A binder for this site on a DUF2007 domain-containing protein from Bacteroidota faces a mixed chemical problem. Helices, strands and loops place greasy side chains close to charges of both signs, so the binder must cover the former without burying the latter unpaired. Nothing here has been tested at the bench: structures and binding outcomes alike are computed.

Target sequence: MESHYTRIYTGSMVIVQFLTLKLEEIGITPVIKEQNESGLDPKIYGGHLLQEIHVHNDELDKAVPVIQKTLAEMEA

Starting antibody Fv: VH: QVQLQQWGAGLLKPSETLSLTCGVYGEEYIESLWSWVRQPPGKRLEWIGEINDSGSTNYHPSLKSRVTISLDMSKNQFSLNLTSVTAADTAVYFCARIRIAFILAMDPWGQGTLVTVSS VL: DIQMTQSPSFVSASVGDRVTITCRASQGISDYLAWYQQKPGKAPKLVIYAAKIRFSGVPSRFSGSGSGTEFTLTISSLQPEDFATYYCQHSYSLYSFGQGTKLEIK

This is the structural model for those sequences.
Amino acid sequence: MESHYTRIYTGSMVIVQFLTLKLEEIGITPVIKEQNESGLDPKIYGGHLLQEIHVHNDELDKAVPVIQKTLAEMEA
Amino acid sequence: QVQLQQWGAGLLKPSETLSLTCGVYGEEYIESLWSWVRQPPGKRLEWIGEINDSGSTNYHPSLKSRVTISLDMSKNQFSLNLTSVTAADTAVYFCARIRIAFILAMDPWGQGTLVTVSS
Amino acid sequence: DIQMTQSPSFVSASVGDRVTITCRASQGISDYLAWYQQKPGKAPKLVIYAAKIRFSGVPSRFSGSGSGTEFTLTISSLQPEDFATYYCQHSYSLYSFGQGTKLEIK
Repeated sequence: MESHYTRIYTGSMVIVQFLTLKLEEIGITPVIKEQNESGLDPKIYGGHLLQEIHVHNDELDKAVPVIQKTLAEMEA
Repeated sequence: QVQLQQWGAGLLKPSETLSLTCGVYGEEYIESLWSWVRQPPGKRLEWIGEINDSGSTNYHPSLKSRVTISLDMSKNQFSLNLTSVTAADTAVYFCARIRIAFILAMDPWGQGTLVTVSS
Repeated sequence: DIQMTQSPSFVSASVGDRVTITCRASQGISDYLAWYQQKPGKAPKLVIYAAKIRFSGVPSRFSGSGSGTEFTLTISSLQPEDFATYYCQHSYSLYSFGQGTKLEIK
């Protein structure tokens, strides 16, 4: 675990790219990591095709609402 | 917002098959799993199983021989069948969406259905 | 099989109090932990996911912490609407829930 970073999203590359743009609009440059089967069964979750968005812990309170609002709007 | 609504018969005799359906309302653009969870009266929640959009399933080992979860994409519904019920299967049954994005946390949940198996 | 043990099982507290609930996993589960609030007759509602991330719409008085085997849910200033039973849930290897902590408001 990165001691100063928190994973705030896991999902497809397309959604990760979109969320990254939203974070950059508020001045946050996230770290994007490939999820190499860690913790998830690839038969069900597609683990090696997923990406993770990580942000510094100091940015967490600002970043999380952007992620959650954006995801909620995509369900409208 | 995605919403879940569930239905099915709530009173069964021993040896019958429990059958519940959960309807998914709202547009979904992000991968999710569709699950069933039960709660016996006064006890903790127990995950039963899940199904993904491709039809792949995973079941709690103690229930695997009796449980089937199915997905009907044309109706945006998924279902639970639990065969050979006994009084031990009496519980409130919930459907719930499992979010990969939220590290497999569950949101939203259906309203719950009390299933009573007569003794 | 990963067992989740919550403590305490029961809390009686006053409005304005700080309440801390602990969840312990029988083996390491990284940050694969969620907290739920359940009121009588209702479905659970998601409060915290990934051990420490507050879900949308959850008041800021709720916070989560921990990783590995020990996790806490803290309510910094208890409100009357916080009366409920709270459950932790791991998602590290399948899913299981803690036995719950019932929180009553004096």

H: and L: mark the antibody's heavy and light chains, each numbered sequentially, and unprefixed residues belong to the target. Each trial alters the baseline, the best design so far, and is compared with it.

## Trial 1

Q: Suppose H:p.Phe102Tyr and L:p.Ile53Phe are introduced. What happens to binding?

A: It is predicted to weaken, so the baseline stays. H:Tyr102 still touches Leu71. In CDR-L2, L:Ile53 rests against Ile8 and Val64, whereas the phenylalanine trades Ile8 for Thr6 and Leu60. Neighbouring L:Lys52 loses Thr6, suggesting that the ring crowds the loop.

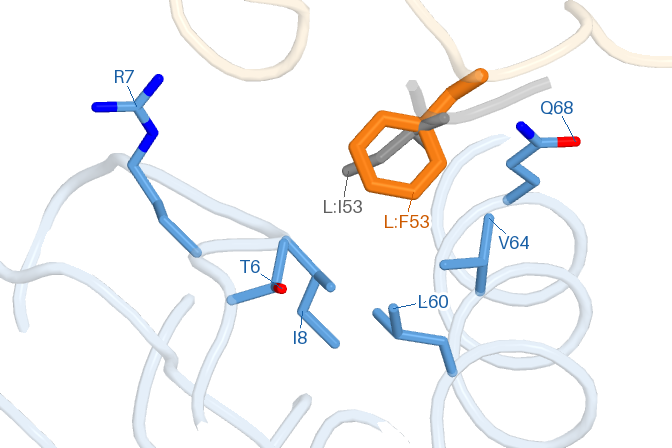
L:p.Ile53Phe near Thr6, Ile8 and Val64, with the old side chain gray, the new one orange and target residues blue. Here and below, any dashes link polar atoms that lie close in one sampled model; the description keeps to bonds found in a majority of the models.

## Trial 2

Q: Is H:p.Ile100Lys expected to keep, gain or lose binding?

A: It likely loses binding. H:Ile100 in CDR-H3 lies against Tyr45, and with lysine the complex cannot be placed reliably. A charge probably suits this hydrophobic contact poorly.

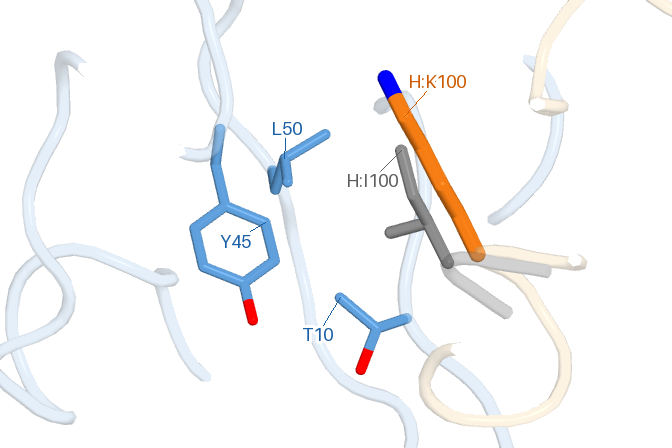
H:p.Ile100Lys near Thr10, Tyr45 and Leu50.

## Trial 3

Q: How would you describe the impact of H:p.Asn52Ser, H:p.Arg97Leu and L:p.Tyr49Phe?

A: Strongly negative, by prediction. The original residues respectively hydrogen-bond to the Ile44 backbone, pair with Glu75 and hydrogen-bond to Gln68. Each substitution shortens or removes a polar group, and the binding geometry becomes uncertain. Blame cannot be divided.

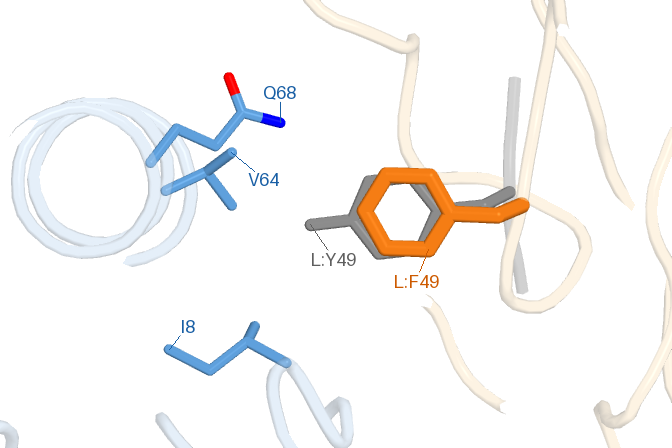
L:p.Tyr49Phe near Ile8, Val64 and Gln68.

## Trial 4

Q: Is the L:p.Phe55His variant going to bind worse?

A: No, about equally in the model, and the baseline stands. Either ring only grazes Gln68. H:Phe102 loses Leu71 and L:Ser56 its backbone bond to Gln68, apparently at little cost.

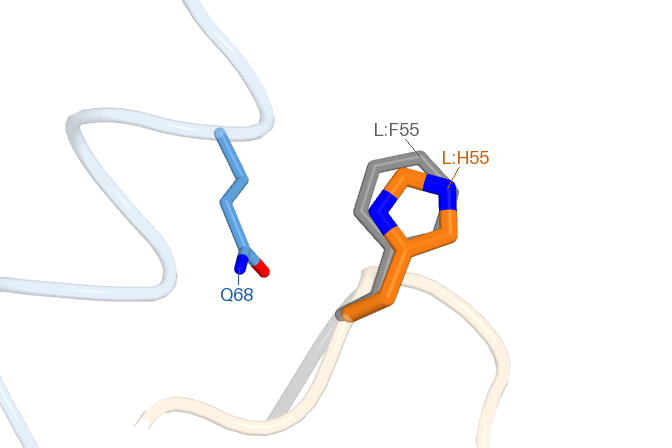
L:p.Phe55His near Gln68.

## Trial 5

Q: What happens if the binder takes H:p.Asn52Ser, H:p.Arg99Pro and L:p.Tyr32Glu?

A: Predicted binding weakens greatly, and no dependable arrangement emerges. Three features are altered together: the H:Asn52 bond to Ile44, the H:Arg99 salt bridge to Glu75, and the L:Tyr32 ring, which covers Gly39 and Leu40 while bonding to the Ser38 backbone.

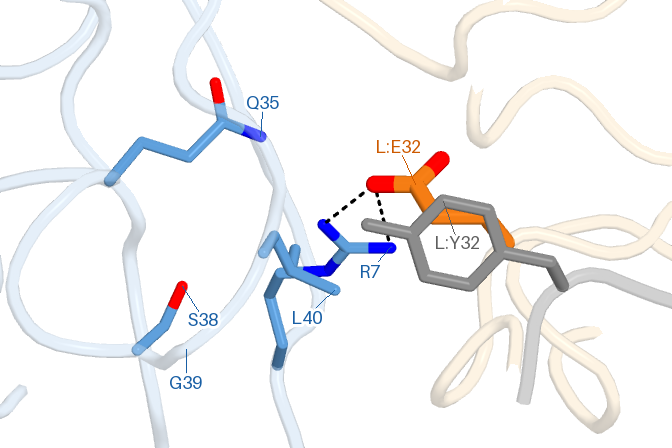
L:p.Tyr32Glu near Ser38, Gly39 and Leu40.

## Trial 6

Q: Would H:p.Ser56Thr with L:p.Ile53Trp keep, gain or lose binding?

A: The pair is expected to lose a great deal, leaving the complex ill-defined. H:Ser56 merely brushes Lys43, so suspicion falls on tryptophan, which may be too bulky beside Ile8 and Val64. That would fit the phenylalanine in trial 1, though neither ring is tested alone.

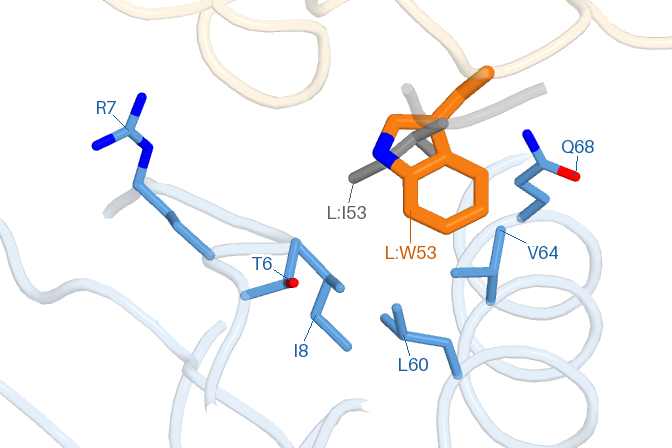
L:p.Ile53Trp near Ile8, Leu60 and Val64.

## Trial 7

Q: What is the impact of H:p.Arg97His with H:p.Ile103Trp?

A: Very negative, most likely, with no trustworthy placement. Histidine is shorter than arginine and mostly neutral, a poor salt-bridge partner for Glu75. Tryptophan adds bulk where H:Ile103 meets Arg7. Either could be responsible.

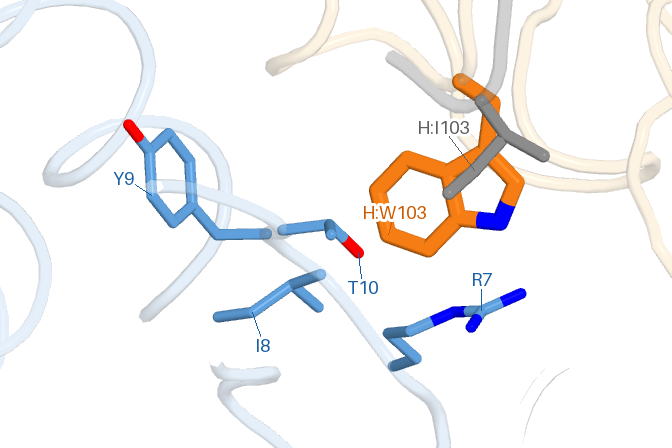
H:p.Ile103Trp near Arg7 and Tyr9.

## Trial 8

Q: Is H:p.Glu31Val going to make binding worse?

A: Yes, far worse by prediction, and the docking becomes unreliable. H:Glu31 in CDR-H1 hardly reaches Leu50, so its contacts do not explain the result.

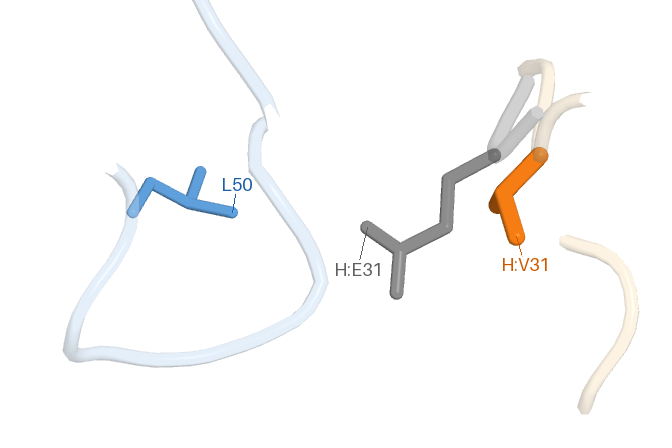
H:p.Glu31Val near Leu50.

## Trial 9

Q: Suppose we introduce H:p.Leu104Asn and L:p.Lys52Arg. How does binding respond?

A: It likely improves, and both enter the baseline. H:Asn104 exchanges leucine's packing on Leu40 and Tyr45 for a hydrogen bond to Tyr45. L:Arg52 keeps lysine's charge and its packing on Thr6, though not the hydrogen bond. L:Tyr32 also gains contact with Arg7 and Glu37, so the benefit may be partly indirect.

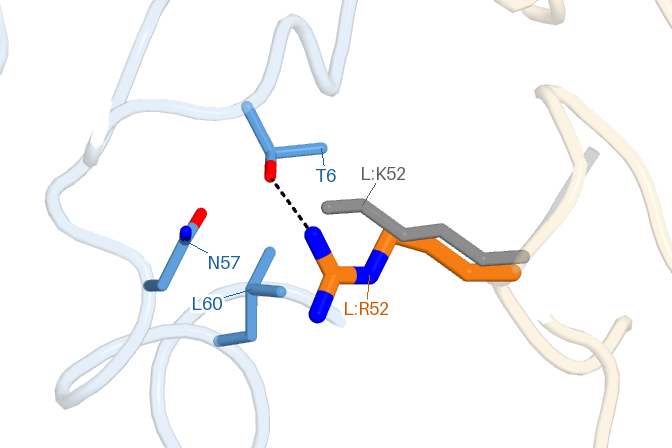
L:p.Lys52Arg near Thr6 and Leu60.

## Trial 10

Q: Is binding kept, gained or lost with H:p.Glu31Arg, L:p.Asp31Asn and L:p.Tyr92Phe?

A: A large loss is predicted, with no convincing complex. Asparagine lacks the charge that pairs L:Asp31 with Arg7, and phenylalanine lacks the hydroxyl of L:Tyr92, a residue that hydrogen-bonds to Ser38. H:Glu31 has no stable contact, but trial 8 warns against dismissing it.

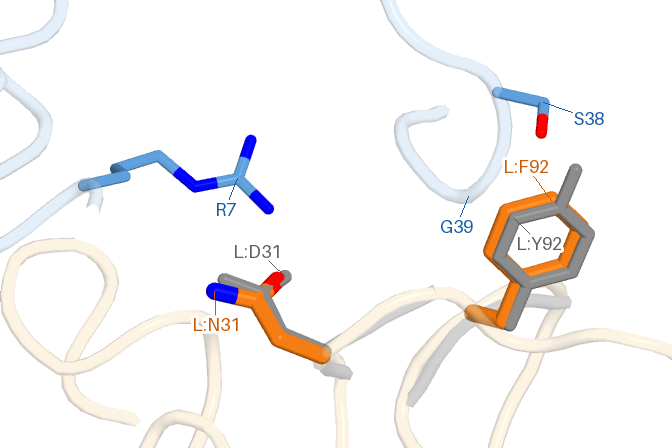
L:p.Tyr92Phe and L:p.Asp31Asn, laid onto the baseline's pose, near Arg7, Ser38 and Gly39.

## Trial 11

Q: How would you describe the effect of L:p.Arg52Phe?

A: Negative, most likely. Arginine lies along Thr6, while phenylalanine finds no lasting partner. A long, flexible, positive side chain seems to suit this spot better.

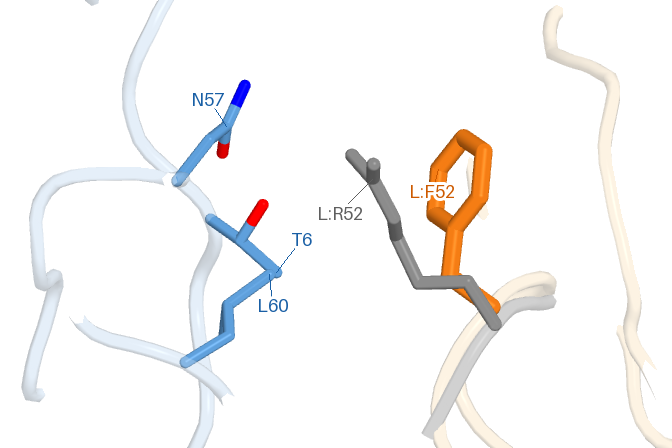
L:p.Arg52Phe near Thr6, Asn57 and Leu60.

## Trial 12

Q: Will a variant with H:p.Glu28Tyr, H:p.Glu50Ile and H:p.Asn104Leu bind worse?

A: No, it is predicted to bind better and becomes the baseline. Two glutamates without firm contacts give way to H:Tyr28, against Glu75, and H:Ile50, against Ile44. The restored H:Leu104 again covers Leu40 and Tyr45, and H:Asn52 adds a bond to the Lys43 backbone. Added packing and less negative charge may both help, but no substitution is isolated.

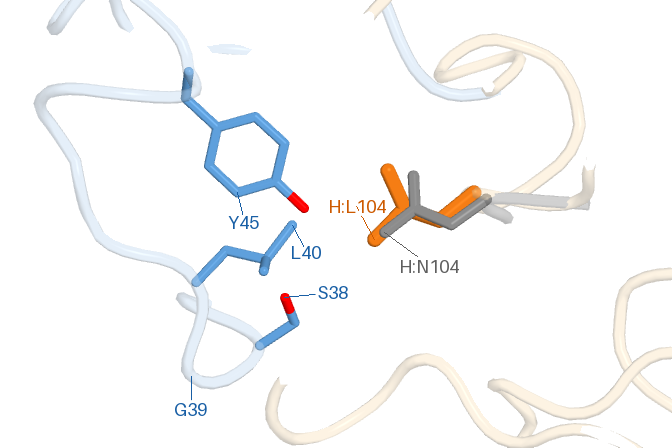
H:p.Asn104Leu near Leu40 and Tyr45.

## Trial 13

Q: Suppose H:p.Asn52Tyr and L:p.Tyr32Glu are introduced. What follows?

A: Modelled binding weakens sharply. H:Tyr52 touches Ile44 and Tyr45 but gives up asparagine's bonds to the Lys43 and Ile44 backbone. L:Glu32 forms a salt bridge with Arg7 but loses tyrosine's packing and its bond to Gln35. The new contacts apparently cannot repay those lost.

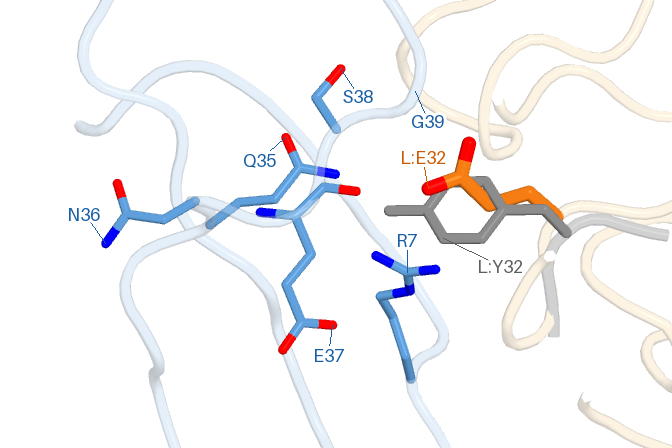
L:p.Tyr32Glu near Arg7, Gln35 and Ser38.

## Trial 14

Q: Should H:p.Glu31Pro with H:p.Arg99Lys keep, gain or lose binding?

A: It is expected to lose binding. In this baseline H:Glu31 hydrogen-bonds to Ser12, whereas proline only skims Ile15 and may constrain the loop. Lysine drops the faint contact of H:Arg99 with Glu75.

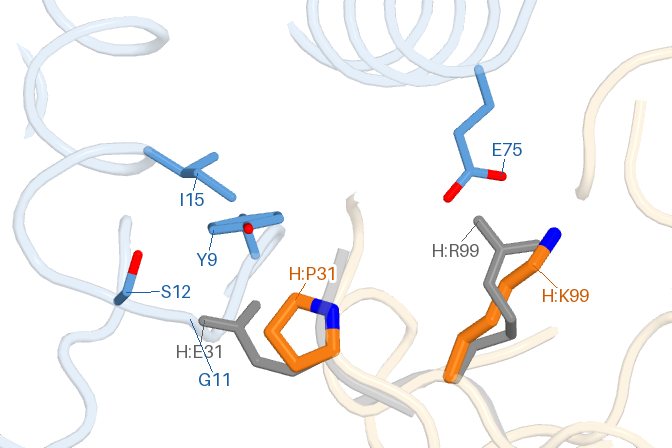
H:p.Glu31Pro and H:p.Arg99Lys near Ser12, Ile15 and Glu75.

## Trial 15

Q: What impact do H:p.Ile100Leu, L:p.Asp31Glu and L:p.Tyr32Gly have?

A: A severely negative one, the model predicts. H:Leu100 shifts from Thr10 and Tyr45 to Leu50. L:Glu31 keeps the charge but loses the Arg7 salt bridge, and L:Gly32 has no side chain to replace tyrosine's hold on Arg7, Gln35 and Ser38. Shape and reach may matter as much as chemical class.

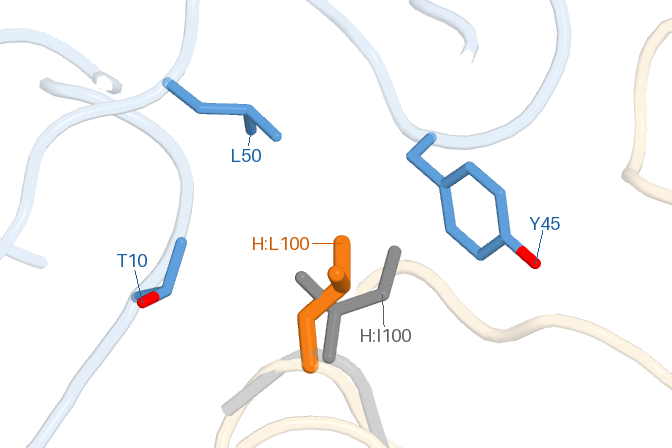
H:p.Ile100Leu near Thr10, Tyr45 and Leu50.

## Trial 16

Q: Is the H:p.Ile50Arg variant going to bind worse?

A: Yes, the prediction is much worse. Arginine reaches the Gly39 backbone, but Ile44 loses its packing with H:Ile50, H:Leu33 and H:Asn58. A long, charged side chain appears to disrupt the whole cluster.

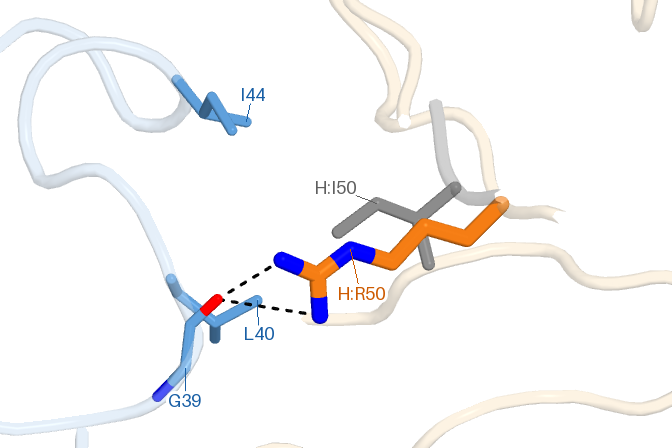
H:p.Ile50Arg near Gly39, Leu40 and Ile44.

## Trial 17

Q: What happens to binding with H:p.Ile50Leu, L:p.Arg52Trp and L:p.Ser56Arg?

A: It probably weakens. L:Trp52 adds Leu60 to its Thr6 contact, and L:Arg56 adds packing on Gln68 and Ala72. However, H:Leu50 scarcely meets Ile44 and L:Ile53 leaves Thr6. These losses, or the missing charge at L:52, may outweigh the gains.

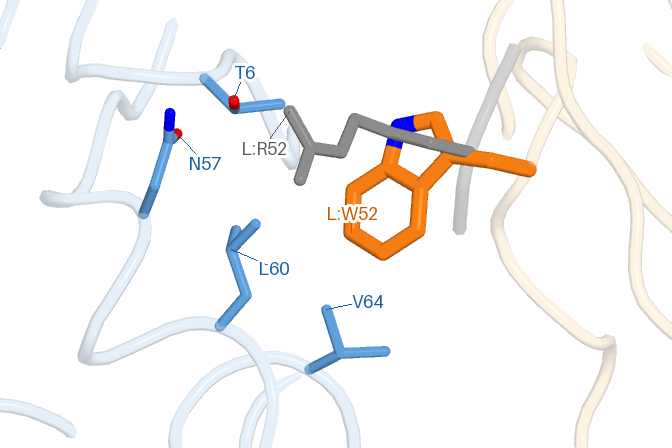
L:p.Arg52Trp near Thr6, Leu60 and Val64.

## Trial 18

Q: Is H:p.Ile103Ser expected to keep, gain or lose binding?

A: It likely gains binding and joins the baseline. Isoleucine presses on Arg7 and Tyr9, while serine hydrogen-bonds to Arg7, which loses its bond to L:Tyr32. H:Ala101 gains a backbone-to-backbone bond with Thr10, as does H:Gln1 with Glu75. The smaller residue may let CDR-H3 settle against the strand.

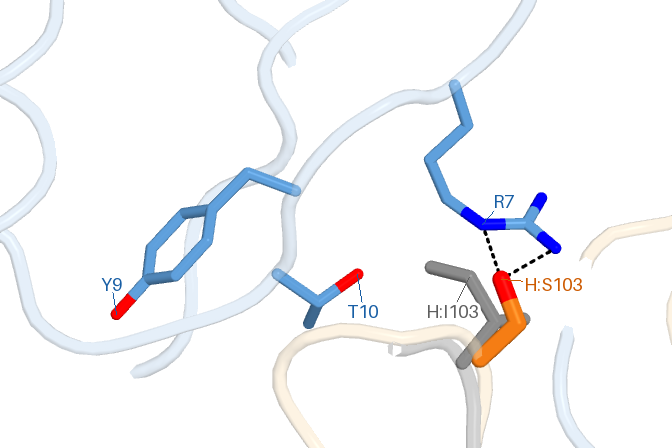
H:p.Ile103Ser near Arg7, Tyr9 and Thr10.

## What the target asks of a binder

The best design carries H:p.Glu28Tyr, H:p.Glu50Ile, H:p.Ile103Ser and L:p.Lys52Arg. It is predicted to bind far better than the start, with a confidently modelled interface.

Final sequence: VH: QVQLQQWGAGLLKPSETLSLTCGVYGEYYIESLWSWVRQPPGKRLEWIGIINDSGSTNYHPSLKSRVTISLDMSKNQFSLNLTSVTAADTAVYFCARIRIAFSLAMDPWGQGTLVTVSS VL: DIQMTQSPSFVSASVGDRVTITCRASQGISDYLAWYQQKPGKAPKLVIYAARIRFSGVPSRFSGSGSGTEFTLTISSLQPEDFATYYCQHSYSLYSFGQGTKLEIK

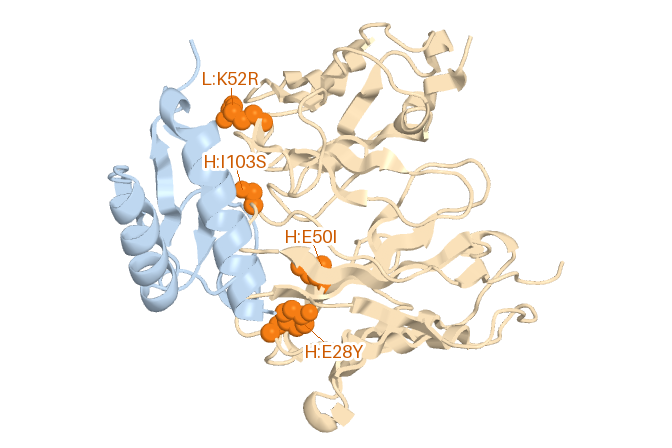
The final complex, with the target pale blue, the binder pale orange and side chains that differ from the start as orange spheres.

The predictions favor well-fitted hydrophobic side chains on the greasy patches: H:Ile50 at Ile44, H:Ile100 at Tyr45, and L:Ile53 at Ile8 and Val64. H:Leu104 covers Leu40 and Tyr45, although asparagine also appears there in an improved design, and H:Ile30 and H:Phe102 cover Leu71.

Around Arg7 they favor a small hydroxyl at H:103, a short acid at L:31 and a tyrosine ring at L:32. Glu75 pairs with H:Arg97 and lies against H:Tyr28, Thr6 takes L:Arg52, and Gln68 bonds to L:Tyr49 and the CDR-L2 backbone. H:Asn52 supplies an amide for the Lys43 and Ile44 backbone, and H:Glu31 is best retained.

Single substitutions argue against positive charge at H:50 or H:100, valine at H:31 and phenylalanine at L:52. Combined trials suggest, less firmly, avoiding large rings at L:53 and H:103 and leaving the polar partners of Arg7, Gln68 and Glu75 in place.